Designing an antibody against 4a-hydroxytetrahydrobiopterin dehydratase

The target is 4a-hydroxytetrahydrobiopterin dehydratase from Chromatiaceae.

Target sequence: MERKLVFADYELLREFLQRAGDLSEETGIYPNLSFGRTYVNLTLFADEQSGELTAESERFALRIDNLVEPPEEPMP

Starting antibody Fv, numbered sequentially along each chain: VH: QVQLVQSGAEVKKPGSSVKVSCKASGGSLSLDEHILSWVRQAPGQGLEWMGGIEPDLGITNYAQKFQGRVTITADESTSTAYMELSSLRSEDTAVYYCARMSFSDENPVWGQGTTVTVSS VL: DIQMTQSPSSVSTSVGDRVTITCRASQDINGDLAWYQQKPGKAPKLLIYDASKLASGVPSRFSGSGSGTDFTLTISTLQPEDFATYYCQQAFLSTFTFGGGTKVDIK

Every structure here is a computed model, and every binding outcome is a prediction drawn from those models, not a measurement.

The first trial is heavy-chain F103Y in CDR-H3, where Phe103 rests against the target's Phe35, Gly36 and Arg37. It ranks lower than the starting design, which remains the running best. Tyr103 cannot be placed reliably, so any clash from its added hydroxyl is conjecture.

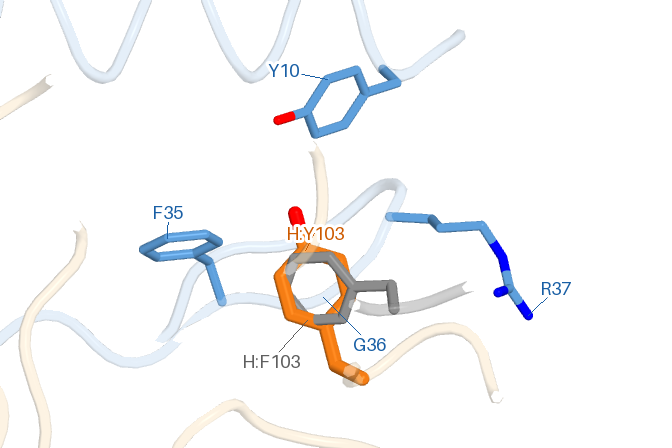
Heavy-chain F103Y by target Tyr10, Phe35, Gly36 and Arg37, with the old side chain gray, the new one orange and the target blue. Here and below, any dashes link polar atoms that lie close in one sampled model; some don't hold up in repeat predictions, and the text doesn't count them.

Next come heavy-chain D56Q in CDR-H2 and light-chain T95D in CDR-L3. Asp56 only grazes target Arg14, as Thr95 does target Ser34. The pair is predicted to improve binding and becomes the running best. Gln56 now hydrogen-bonds to Arg14 and Asp95 to Ser34, while heavy-chain Asp32 gains a salt bridge to Arg14. Firmer polar contacts probably help, though neither mutation can be credited alone.

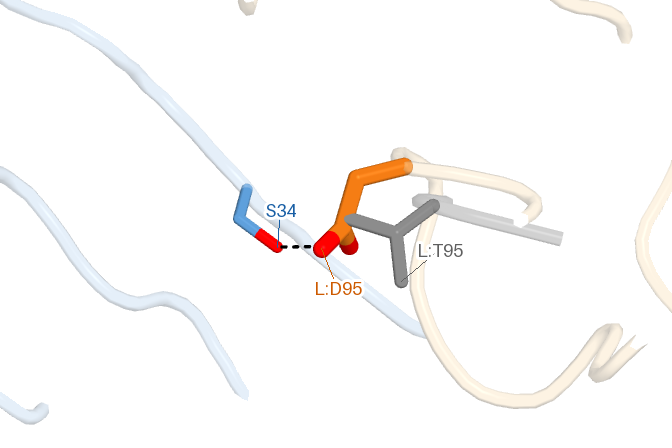
Light-chain T95D beside target Ser34.

Heavy-chain I35V and I59Q alter two isoleucines: Ile35 in CDR-H1 touches target Phe35, and Ile59 in CDR-H2 touches target Leu17, Leu33 and Phe35. The ranking hardly moves, and neither is kept. Val35 still reaches Phe35, while Gln59 stays against Leu33 and hydrogen-bonds to the Leu17 backbone, perhaps offsetting lost packing.

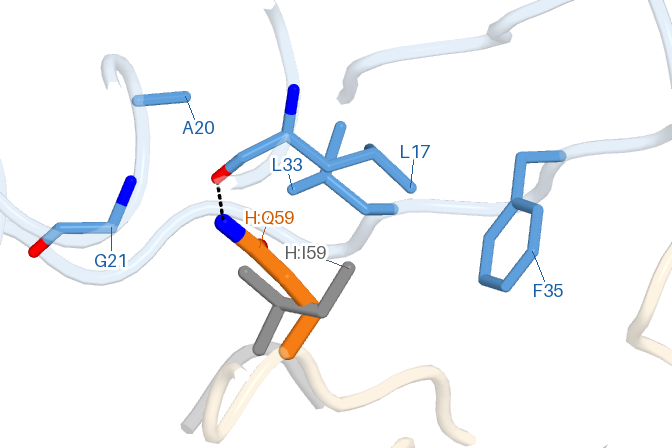
Heavy-chain I59Q among target Leu17, Ala20, Gly21, Leu33 and Phe35.

Light-chain L93D replaces a CDR-L3 leucine lying against target Phe35 and Tyr39. It ranks higher and is carried forward. Asp93 hydrogen-bonds to Tyr39, and target Arg37 switches its salt bridge from heavy-chain Glu33 to light-chain Asp32. A small acceptor for the tyrosine hydroxyl seems more useful here than hydrophobic bulk.

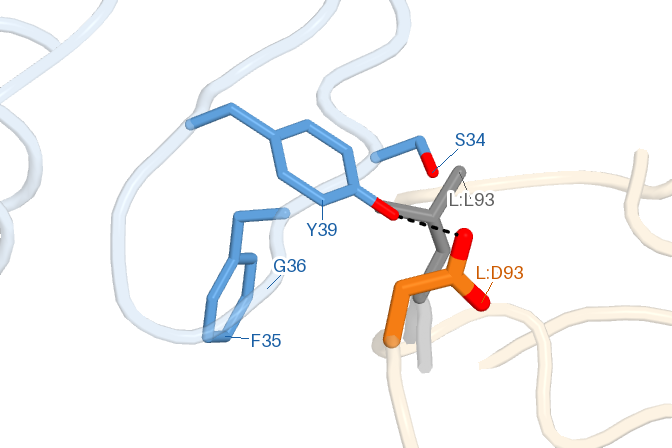
Light-chain L93D near target Ser34, Phe35, Gly36 and Tyr39.

The next trial combines heavy-chain E33D, I35Y and T60I. Glu33 contacts target Tyr10 and Arg14, Ile35 contacts target Phe35, and Thr60 pairs backbone to backbone with target Leu33. Predicted binding is impaired, so the set is dropped. Asp33 forms a salt bridge to Arg14 and Tyr35 still meets Phe35, but Ile60 has no stable contact. Losing the backbone pairing may be the cost.

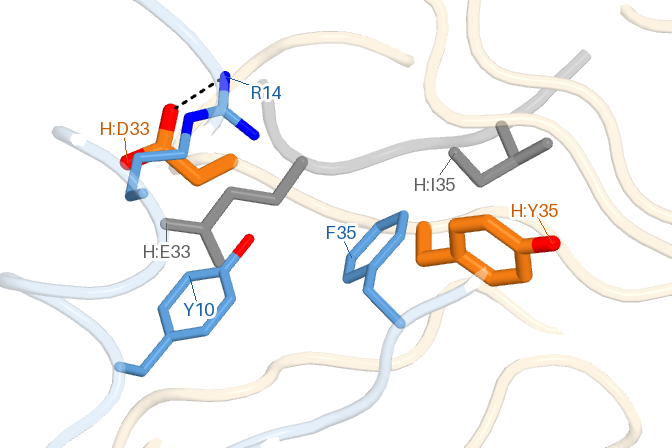
Heavy-chain E33D and I35Y with target Tyr10, Arg14 and Phe35.

Heavy-chain L57S and F103M arrive with light-chain F92I. Leu57 covers Leu17 and Gln18 on a target helix, Phe103 now reaches target Tyr10 as well as Phe35, Gly36 and Arg37, and Phe92 leans on target Tyr39. This design ranks far lower and is discarded. Ser57 and Ile92 merely brush the target, and Met103 keeps only Phe35 and Gly36. Thinner packing across the interface is the likely cause.

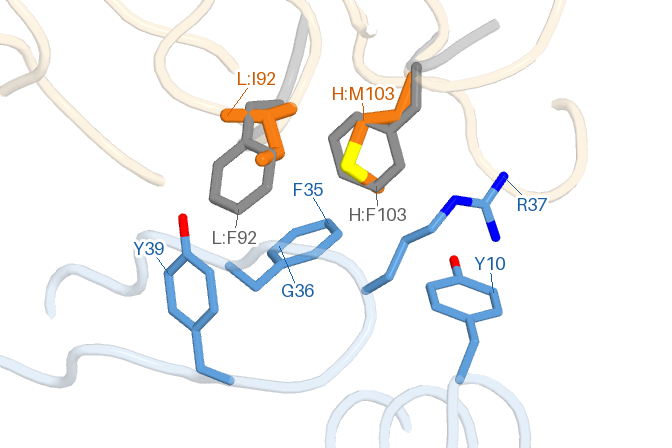
Heavy-chain F103M and light-chain F92I with target Tyr10, Phe35, Gly36, Arg37 and Tyr39.

Light-chain D93Y puts an aromatic ring where Asp93 hydrogen-bonds to target Tyr39. It is predicted to impair binding greatly, so Asp93 stays. Tyr93 lies against Phe35 and Tyr39, as leucine did, but the hydrogen bond disappears, along with the salt bridge from light-chain Asp32 to Arg37. Packing apparently cannot replace that polar arrangement.

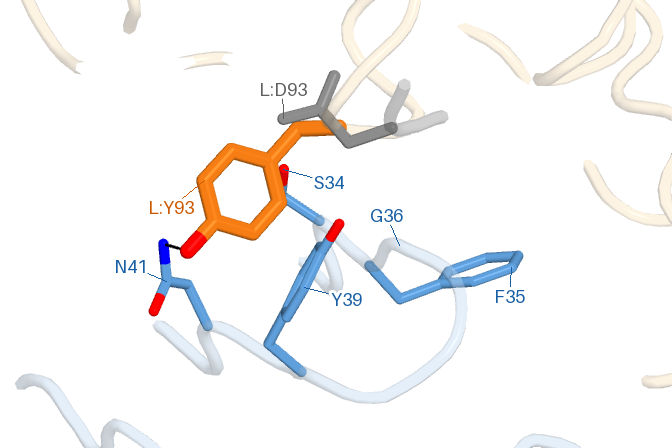
Light-chain D93Y near target Ser34, Phe35, Gly36, Tyr39 and Asn41.

Heavy-chain F103W enlarges the ring that meets target Tyr10, Phe35, Gly36 and Arg37. The ranking falls steeply, and the mutation is rejected. Trp103 touches the same residues, so the contacts do not explain the drop, although the site may be too tight for it.

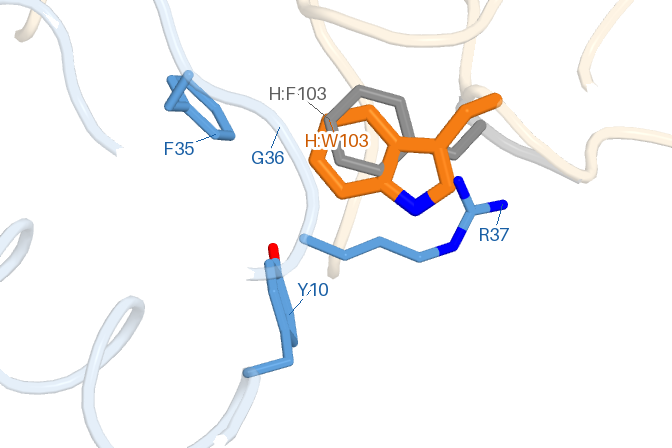
Heavy-chain F103W against target Tyr10, Phe35, Gly36 and Arg37.

Heavy-chain I59S, F103Y and S104T go in together. Ile59 sits on target Leu17, Leu33 and Phe35, Phe103 on Tyr10 and the stretch from Phe35 to Arg37, and Ser104 just reaches Arg37. The combination ranks far below the running best and is set aside. The model is unsure where any of the new residues sit, leaving the cause open.

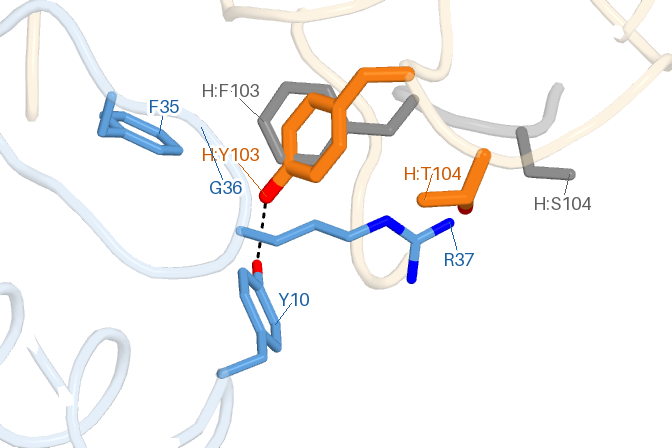
Heavy-chain F103Y and S104T with target Tyr10, Phe35, Gly36 and Arg37.

Heavy-chain T60L and F103L are then joined by light-chain S94T. Thr60 and Ser94 pair with the backbone of target Leu33 and Phe35 respectively, and Phe103 has the same neighbors as before. Binding is predicted to improve, and all three are kept. The backbone bonds survive, Leu60 adds packing on target Tyr30, and Leu103 holds Phe35, Gly36 and Arg37. Better hydrophobic fit may outweigh the loss of salt bridges from heavy-chain Glu54 and light-chain Asp32, and of light-chain Asp95's hydrogen bond.

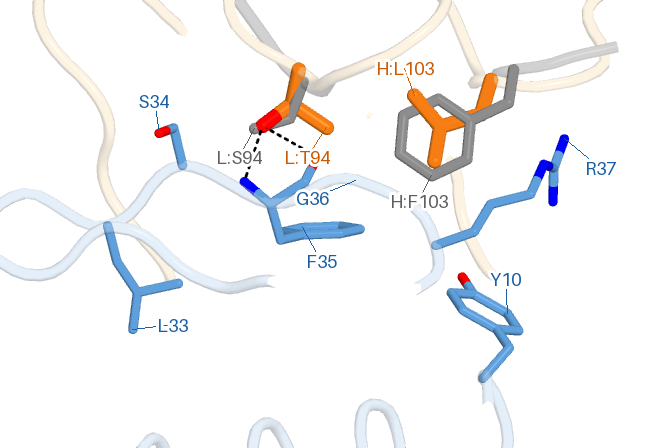
Heavy-chain F103L and light-chain S94T with target Tyr10, Leu33, Ser34, Phe35, Gly36 and Arg37.

Heavy-chain E33G comes with light-chain N30D and F92Y. Glu33 touches target Tyr10 and forms a salt bridge with Arg14, Asn30 has no lasting contact, and Phe92 rests on target Tyr39. The result ranks higher and becomes the running best. Gly33 makes little contact, Asp30 stays clear and Tyr92 keeps Tyr39, but heavy-chain Asp32 and Glu54 both gain salt bridges to Arg14. Removing Glu33 may free the arginine for these partners, though no variant isolates that.

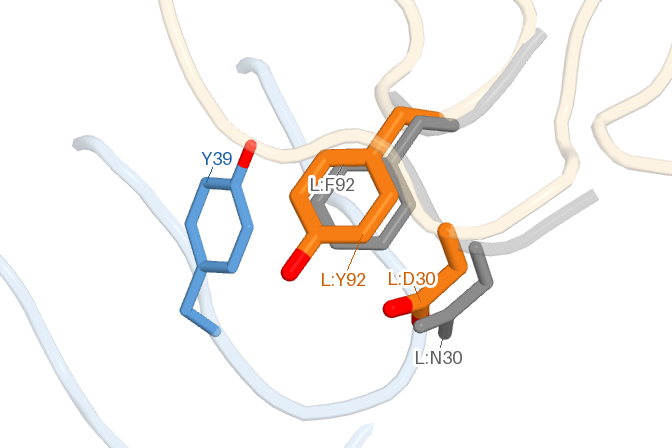
Light-chain F92Y and N30D, shown with target Tyr39.

Heavy-chain S104R lengthens a residue that skims target Arg37. Predicted binding is about the same, and Ser104 stays. Arg104 lies against Arg37, where added packing and repulsion between like charges may cancel.

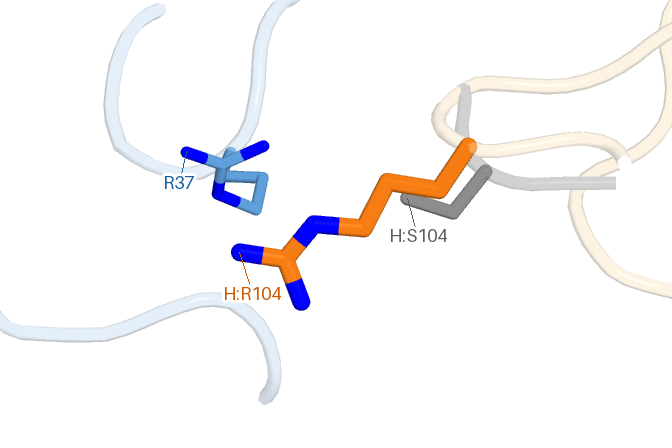
Heavy-chain S104R beside target Arg37.

Heavy-chain D32I and I35L change Asp32, a salt-bridge partner of target Arg14, and Ile35, which touches target Phe35. The pair ranks much lower and is dropped. Ile32 only leans on Arg14, heavy-chain Glu54 loses its bridge too, and Leu35 drifts off Phe35. Stripping the arginine of its acidic partners probably contributes.

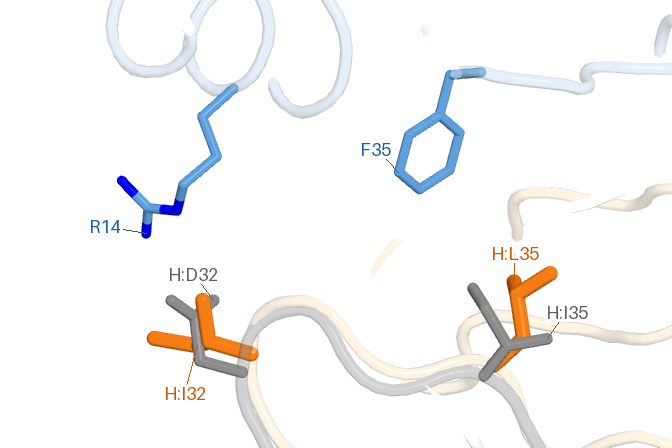
Heavy-chain D32I and I35L with target Arg14 and Phe35.

Heavy-chain L60P changes the residue that touches target Tyr30 and pairs with the Leu33 backbone. It ranks level with the running best and is not adopted. Pro60 preserves both interactions, plausibly because the bond uses its carbonyl, as proline has no amide hydrogen.

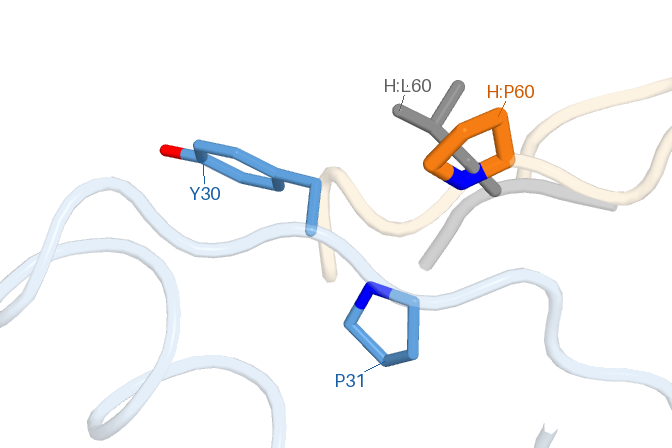
Heavy-chain L60P near target Tyr30 and Pro31.

Heavy-chain I35L is paired with N61S in CDR-H2. Ile35 contacts target Phe35, while Asn61 hydrogen-bonds to target Asn32 and lies against Leu33 and Ser34. These mutations are predicted to impair binding and are not kept. Leu35 retains Phe35, but Ser61 exchanges the asparagine's contacts for a bond to the Leu33 backbone, and heavy-chain Glu54 again loses Arg14. Either mutation could be responsible.

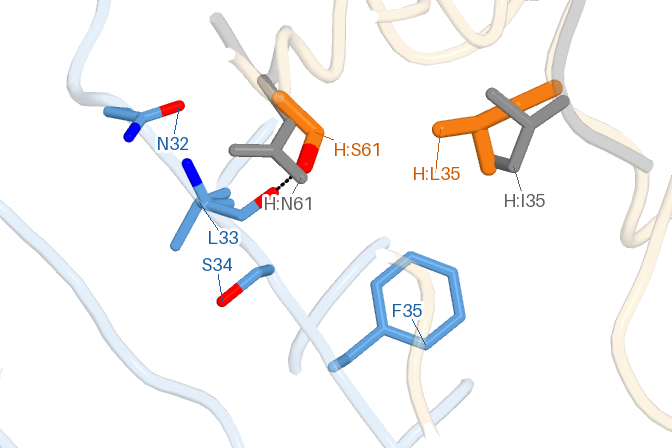
Heavy-chain N61S and I35L with target Asn32, Leu33, Ser34 and Phe35.

The best design overall carries heavy-chain E33G, D56Q, T60L and F103L, and light-chain N30D, F92Y, L93D, S94T and T95D. It ranks far higher than the start, with a confidently modeled interface.

Final sequence: VH: QVQLVQSGAEVKKPGSSVKVSCKASGGSLSLDGHILSWVRQAPGQGLEWMGGIEPQLGILNYAQKFQGRVTITADESTSTAYMELSSLRSEDTAVYYCARMSLSDENPVWGQGTTVTVSS VL: DIQMTQSPSSVSTSVGDRVTITCRASQDIDGDLAWYQQKPGKAPKLLIYDASKLASGVPSRFSGSGSGTDFTLTISTLQPEDFATYYCQQAYDTDFTFGGGTKVDIK

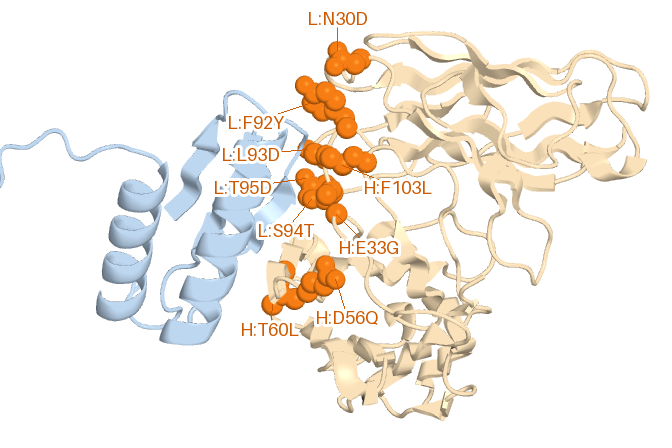
The final complex, with the target pale blue, the binder pale orange and the mutated side chains as orange spheres.

The predictions favor a binder that grips the target strand from Asn32 to Phe35. Heavy-chain Leu60 and light-chain Thr94 supply backbone hydrogen bonds, heavy-chain Asn61 bonds to Asn32, and heavy-chain Ile35 and Leu103 cover Phe35. A nonpolar side chain at heavy-chain 60 also reaches target Tyr30.

On the target helix, they favor acids at heavy-chain 32 and 54 for Arg14, and hydrophobic side chains at heavy-chain 57 and 59 for Leu17, although glutamine appears tolerated at 59. Target Tyr39 is best served by an aromatic ring at light-chain 92 and aspartate at light-chain 93.

The models discourage tyrosine or tryptophan at heavy-chain 103 and bulky side chains at light-chain 93. On less direct evidence from combined mutations, they also disfavor shrinking heavy-chain 57 or 61, placing leucine at heavy-chain 35 and removing the acid at heavy-chain 32.